User: The target is DauB, an NAD(P)H-dependent anabolic L-arginine dehydrogenase: MLDADVILLCTSSAGPVLDPRQLSKPALITSISTNAVRAHEVPPATLSEMDVYCDYRVTTPGSAGEMRIAAEQHGWQPEAIVGDLAQLISGAVQKPNYQRHAFFRSIGLGLEDIALANALYRLQRAD
The starting 64-residue minibinder is: MEELRAGNISVIVSPDSPRSFARALPLLPALYVIGDFPESEVRELRRQLERALRRALREERRRQ

Predicted starting complex, target first:
């Protein structure tokens, strides 16, 4: 499987495209998926085996497919999230130590819109 | 599924959708916040993603 240090999952898949248990070393795995209900890119059961982070801890667990399924079927709770983006930026939580996989889940709040706006702005200026 | 690779950073995208590339861009700032990555690899990956997004947006605009 992948020998990468960082894996960004940005697919339209309805279910897993990467099983973290098959990776040979701890990695940073990020996932944004789509906004389809229950769409996810890693097996929900593996959330309890990773250090989990997200973009916004108030909203993301209710929308992310693997987090919803993990809560429903595997006893996972949003309180297990180590931190969100604001907490990492402010230093309120520490960065991953890679004793196990770090998993960062985004649902595209604000950051996707900002990135798209920047891309459109650059396209106008570069031309 | 398609893979874009810059050194030890791998991006898995759905190439049928231009917005798949746009969805990858917001994750790049998170790499600086949450990870400790070679800046040159992140910058190269950003260039690849922005180029792909720019092409896709031009194609959408041309068809409209």
């Amino acid at each position: 499987m992948l020998d990468a240090d960082v894996i960004l999952l940005c697919t339209s898949s309805a279910g897993p495209v990467l099983d973290p248990r098959q990776l040979s070393k701890p990695a940073l795995i990020t996932s944004i998926s789509t906004n389809a209900v229950r769409a996810h890119e890693v097996p929900p059961a593996t959330l309890s085996e990773m250090d989990v982070y997200c973009d916004y801890r108030v909203t993301t667990p209710g929308s992310a497919g693997e987090m919803r399924i993990a809560a429903e079927q595997h006893g996972w709770q949003p309180e297990a999230i180590v931190g969100d983006l604001a907490q990492l930026i402010s230093g309120a939580v520490q960065k991953p130590n890679y004793q196990r996989h770090a998993f960062f889940r985004s649902i595209g709040l604000g950051l996707e819109d900002i990135a798209l706006a920047n891309a459109l702005y650059r396209l106008q200026r570069a031309d | 599924m398609e893979e874009l690779r810059a050194g030890n950073i791998s991006v898995i995208v759905s190439p049928d959708s231009p917005r798949s590339f746009a969805r990858a861009l917001p994750l790049l700032p998170a790499l600086y916040v949450i990870g400790d990555f070679p800046e040159s690899e992140v910058r190269e990956l950003r260039r690849q993603l922005e180029r792909a997004l720019r092409r896709a947006l031009r194609e959408e605009r041309r068809r409209q």
Where do they meet?

Expert: Binder residues N8 to I12 pair backbone to backbone with target residues D5 to C10, extending a sheet. The binder's first helix covers a largely hydrophobic surface that includes target L8, I32, L85 and F104. All structures and outcomes here are computed, with none checked by experiment. Each variant is compared with the reference, the best design so far.

User: Binder R23 rests on target I32 and T34 and hydrogen-bonds to the S33 backbone. Would R23A strengthen binding?

Expert: No, predicted binding stays about the same. Alanine keeps only the I32 contact, so arginine's longer reach seems dispensable.

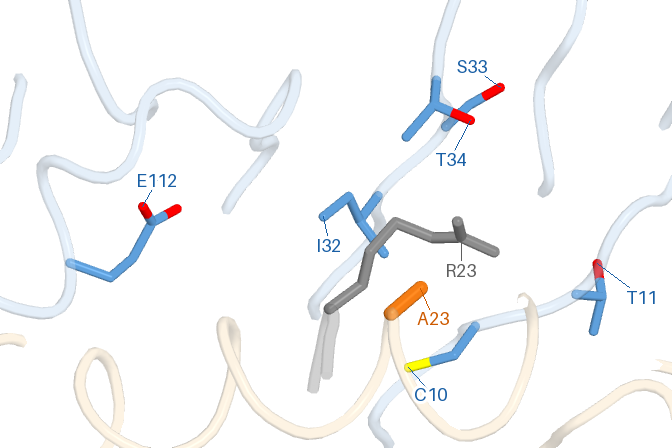
R23A near target I32, S33 and T34, with the old side chain gray, the new one orange and target residues blue. Throughout, dashed lines are the polar contacts of just the one model drawn; the text goes by what most predictions agree on, which may be fewer bonds.

User: Is binding impaired by R23Y, at the same position?

Expert: Yes, the model has it impaired. Tyrosine also touches only I32. Since alanine is tolerated, the rigid ring's bulk is a likelier cause than the missing arginine.

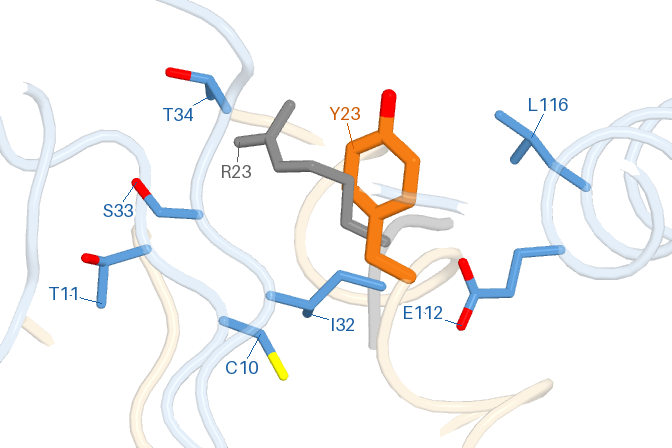
R23Y near target I32, S33 and T34.

User: Binder I9 touches target V6, while binder L25 has no steady contact. Would you keep I9M/L25Y or drop it?

Expert: Drop it; predicted binding suffers badly. The model cannot place this binder reliably, so neither substitution can be singled out.

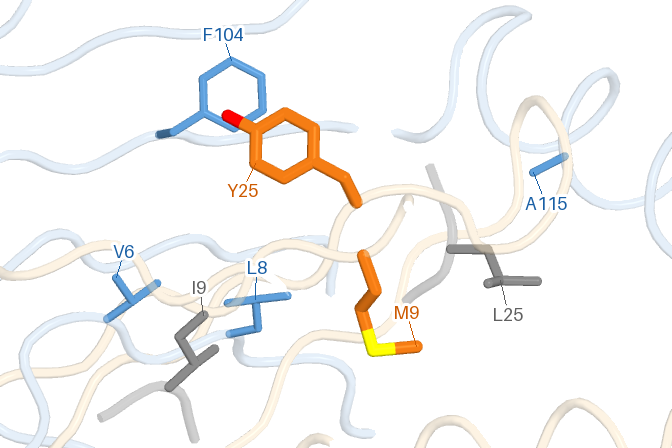
I9M/L25Y overlaid on the reference pose, near target V6, L8, F104 and A115.

User: Binder L27 sits against target I32 and F104. What does L27F do to affinity?

Expert: It lowers predicted affinity. Phenylalanine keeps I32 but trades F104 for S106, suggesting that a ring fits this hollow less well than leucine.

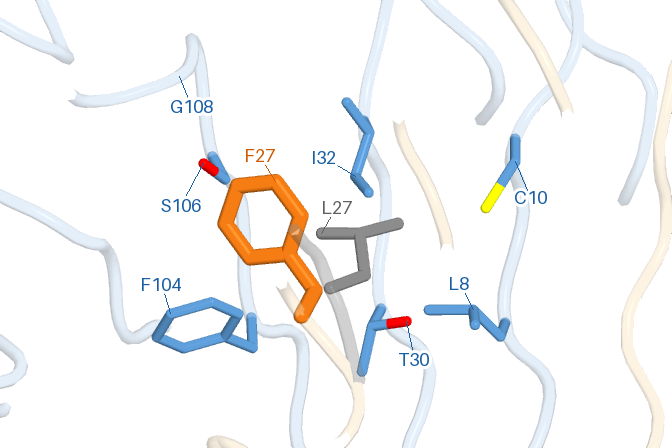
L27F among target I32, F104 and S106.

User: Binder I12 pairs with the backbone of target L8 and C10 and touches L9 and T11. Is I12L worth pursuing?

Expert: Not for binding, which is predicted to be unchanged. Leucine adds contacts with target M1 and V17 and keeps the backbone bonds, which may matter more.

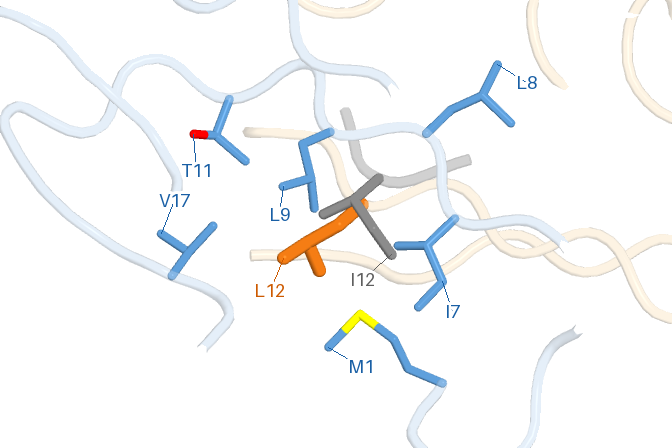
I12L near target M1, L9, T11 and V17.

User: Binder Y32 only grazes target K95. With Y32R, would binding get stronger?

Expert: Yes, it is predicted to strengthen, making this the reference. Arginine also just grazes K95, but binder R19 gains salt bridges to target E112 and D113 and a contact with L116. The benefit may therefore be indirect.

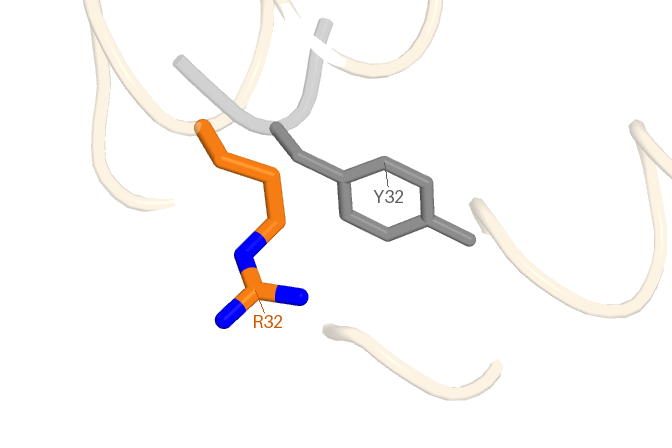
Y32R, with no target residue close enough to draw.

User: Binder N8 has backbone bonds to target D5 and V6, and also touches and hydrogen-bonds to D5. Does N8G impair binding?

Expert: Yes, severely in the prediction, which yields no reliable bound arrangement. Glycine removes the side chain and adds flexibility, plausibly loosening the start of the strand pairing.

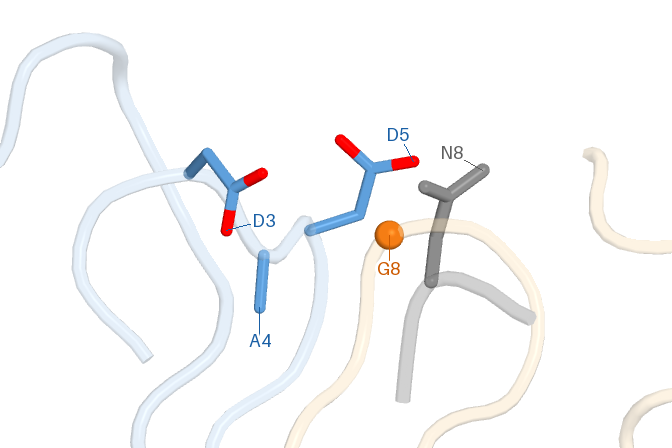
N8G overlaid on the reference pose, near target D3, A4 and D5.

User: Binder S10 pairs with the backbone of target V6 and L8. Keep S10V or drop it?

Expert: Drop it; modelled binding suffers. Valine keeps the pairing and touches target A4, but binder E3 and R5 lose their links to target M1 and D3. The branched side chain may displace the target's N-terminus.

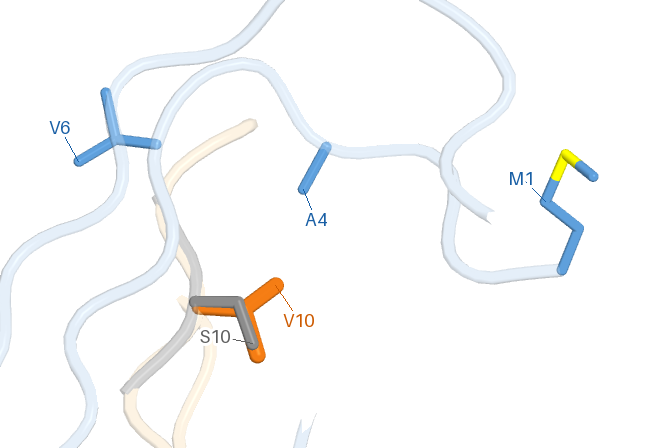
S10V near target M1, A4 and V6.

User: Binder P26 touches target L111. How does P26V affect affinity?

Expert: It raises predicted affinity and joins Y32R in the reference. Valine reaches target I32 and E112 as well as L111, and binder L27 gains target L8 and T30. Replacing proline also restores a backbone NH, which may help the helix settle.

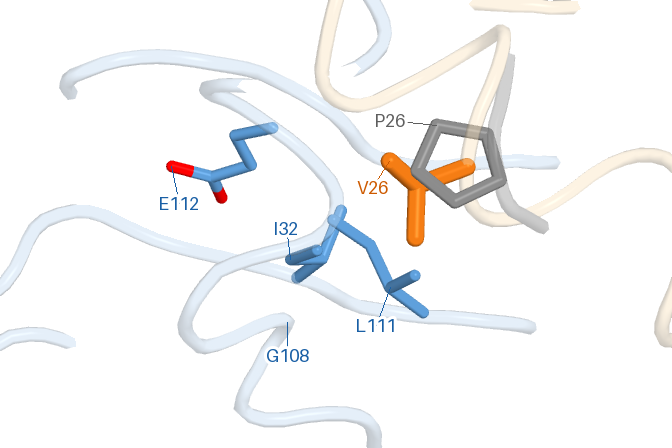
P26V near target I32, L111 and E112.

User: Binder L27 now contacts target L8, T30, I32 and F104. Is L27H worth pursuing?

Expert: No, it is predicted to bind worse. Histidine hydrogen-bonds to T30 and reaches S106, but loses L8. As with phenylalanine, a flat ring seems a poor replacement for leucine.

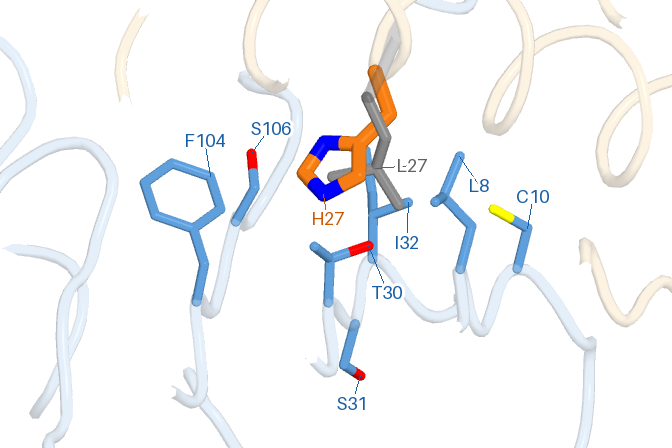
L27H among target L8, T30, I32, F104 and S106.

User: Binder E3 touches target M1 and hydrogen-bonds to its backbone. Would E3Q tighten binding?

Expert: No, it is expected to weaken instead. Glutamine finds no steady contact, and binder R5 loses its salt bridge to target D3. Glutamate's charge may help hold the target's positively charged amino terminus.

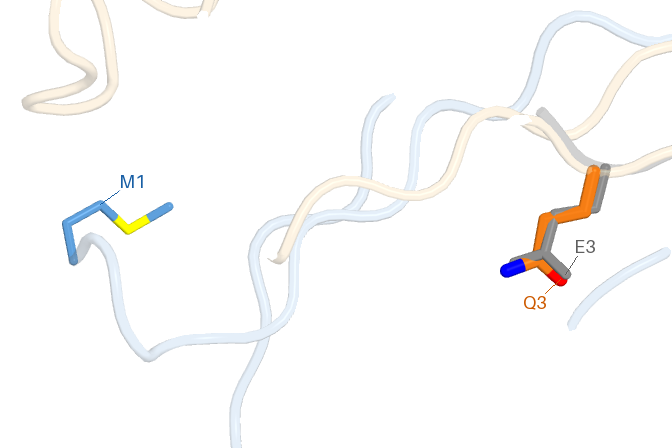
E3Q beside target M1.

User: Binder S14 hydrogen-bonds to the backbone of target S12. Is binding impaired by S14E?

Expert: No, predicted binding is preserved. Glutamate keeps that bond, adds another to S12 and touches target T11, while binder I12 loses T11. The changes may offset each other.

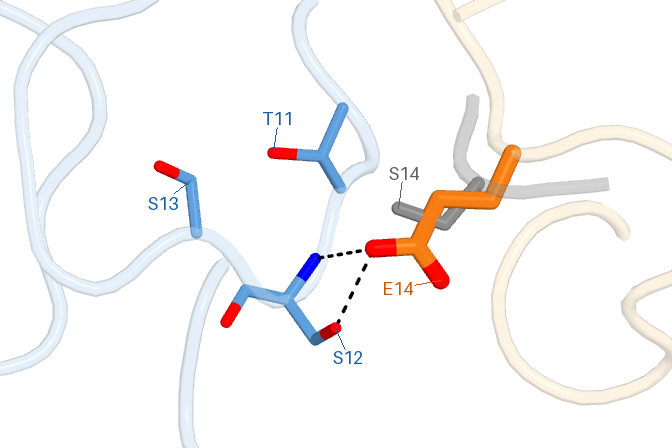
S14E beside target T11, S12 and S13.

User: Binder E50 only brushes target R122. Would you keep E50N?

Expert: Either way; computed binding doesn't shift, so the reference stays. Asparagine makes no steady contact, and the original one was probably too marginal to matter.

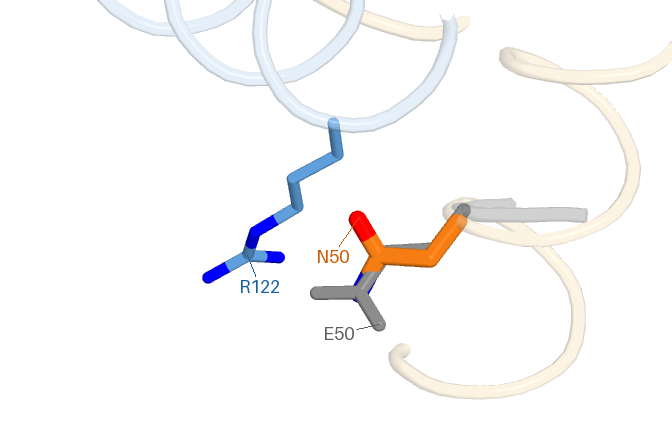
E50N near target R122.

User: Binder V33 lies against target L85, L88 and I89. What does S14E/V33A, revisiting the serine beside target S12, do to affinity?

Expert: Nothing meaningful; predicted affinity holds steady. Glutamate behaves as before, and alanine only skims those hydrophobic residues, so valine's packing appears expendable.

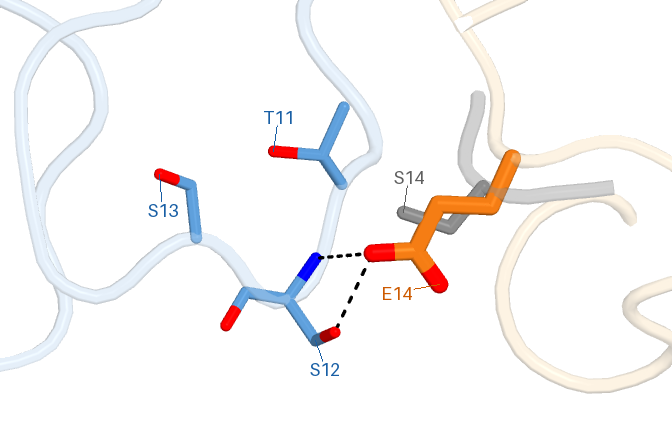
The S14E substitution of this variant, beside target T11, S12 and S13.

User: Binder L57, on the second helix, touches target A119 and L120. Is V33P/L57A, which also changes that valine, worth pursuing?

Expert: No, it binds worse in the model. Proline keeps only target I89, and alanine just brushes target L120 and L123. A distorted first helix, lost leucine packing or both could be responsible.

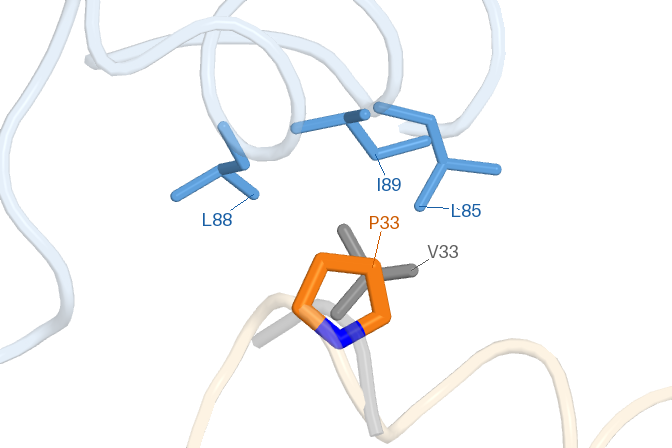
V33P near target L85, L88 and I89.

User: Binder A30 touches target F104, and V33 still meets target L85, L88 and I89. Would A30Q/V33A bind more strongly?

Expert: Yes, the prediction is stronger, and this becomes the reference. Glutamine lies against L85 and F104 and hydrogen-bonds to target S106, while alanine keeps I89. V33A was neutral alongside S14E, which points toward glutamine, though the pair may work together.

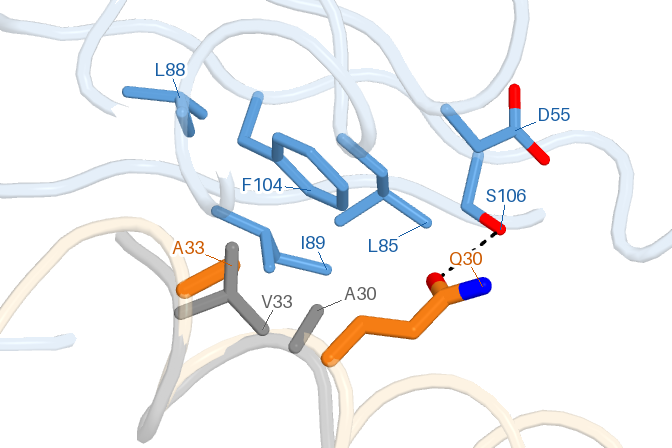
A30Q/V33A near target L85, I89, F104 and S106.

User: Binder A22 contacts target E112 and L116, and binder R58 contacts target L123. Does A22L/R58M impair binding?

Expert: No, it's preserved in the model. Leucine adds target A115, but methionine has no steady contact and binder R19 loses target D113. Gains and losses may cancel, and the reference stands.

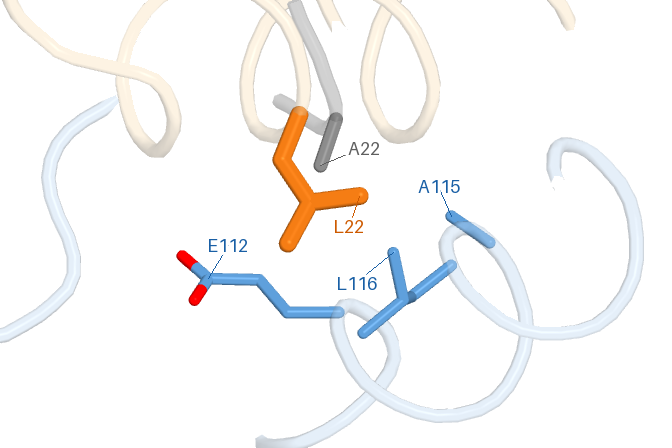
A22L near target E112, A115 and L116.

User: Binder L28 rests on target L8. Keep L28V or drop it?

Expert: Drop it; predicted binding suffers. The shorter valine hardly reaches L8, and binder E3 and R5 lose their hold on the target's N-terminus. Leucine's length is probably needed here.

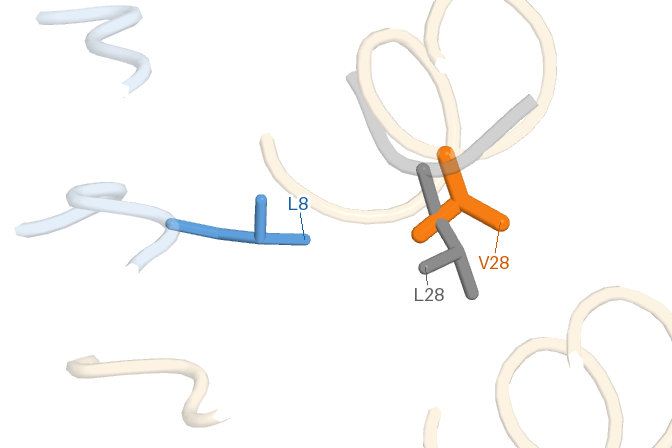
L28V beside target L8.

User: Which design comes out best overall?

Expert: The one carrying P26V/A30Q/Y32R/V33A, predicted to bind far better than the start, with a confidently modelled interface: MEELRAGNISVIVSPDSPRSFARALVLLPQLRAIGDFPESEVRELRRQLERALRRALREERRRQ

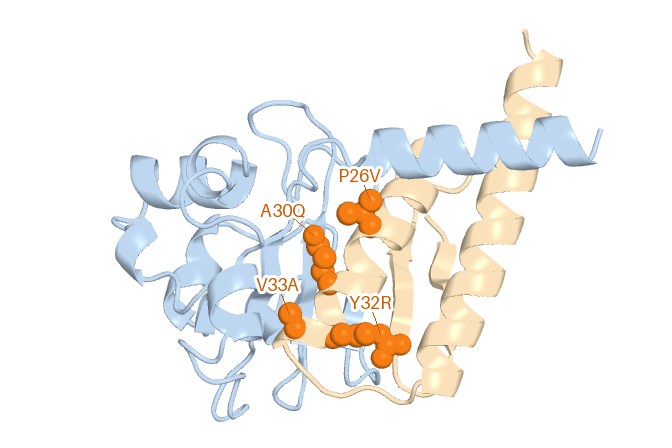
The final complex, with the target pale blue, the binder pale orange and the changed side chains as orange spheres.

User: What does this target want from a binder?

Expert: The predictions favor a strand paired with target D5 to C10, with asparagine at binder position 8 and a small serine at 10. Binder E3 and R5 supply complementary charges for the target's N-terminus.

On the first helix, they favor aliphatic side chains, V26, L27 and L28, against target L111, I32, F104 and L8. Glutamine at binder 30, paired with alanine at 33, combines packing with a hydrogen bond to target S106. Arginine is preferred over tyrosine at binder 32, apparently indirectly. Binder R19 meets target E112 and D113, and binder I34 covers target L28 and F104, though neither is varied.

Binder positions 12, 14 and 50 tolerate the substitutions tried, and 23 accepts alanine. The predictions argue against rings at 23 or 27, glycine at 8, valine at 10 or 28, and removing the charge at 3. I9M/L25Y and V33P/L57A are also disfavored, though only as pairs.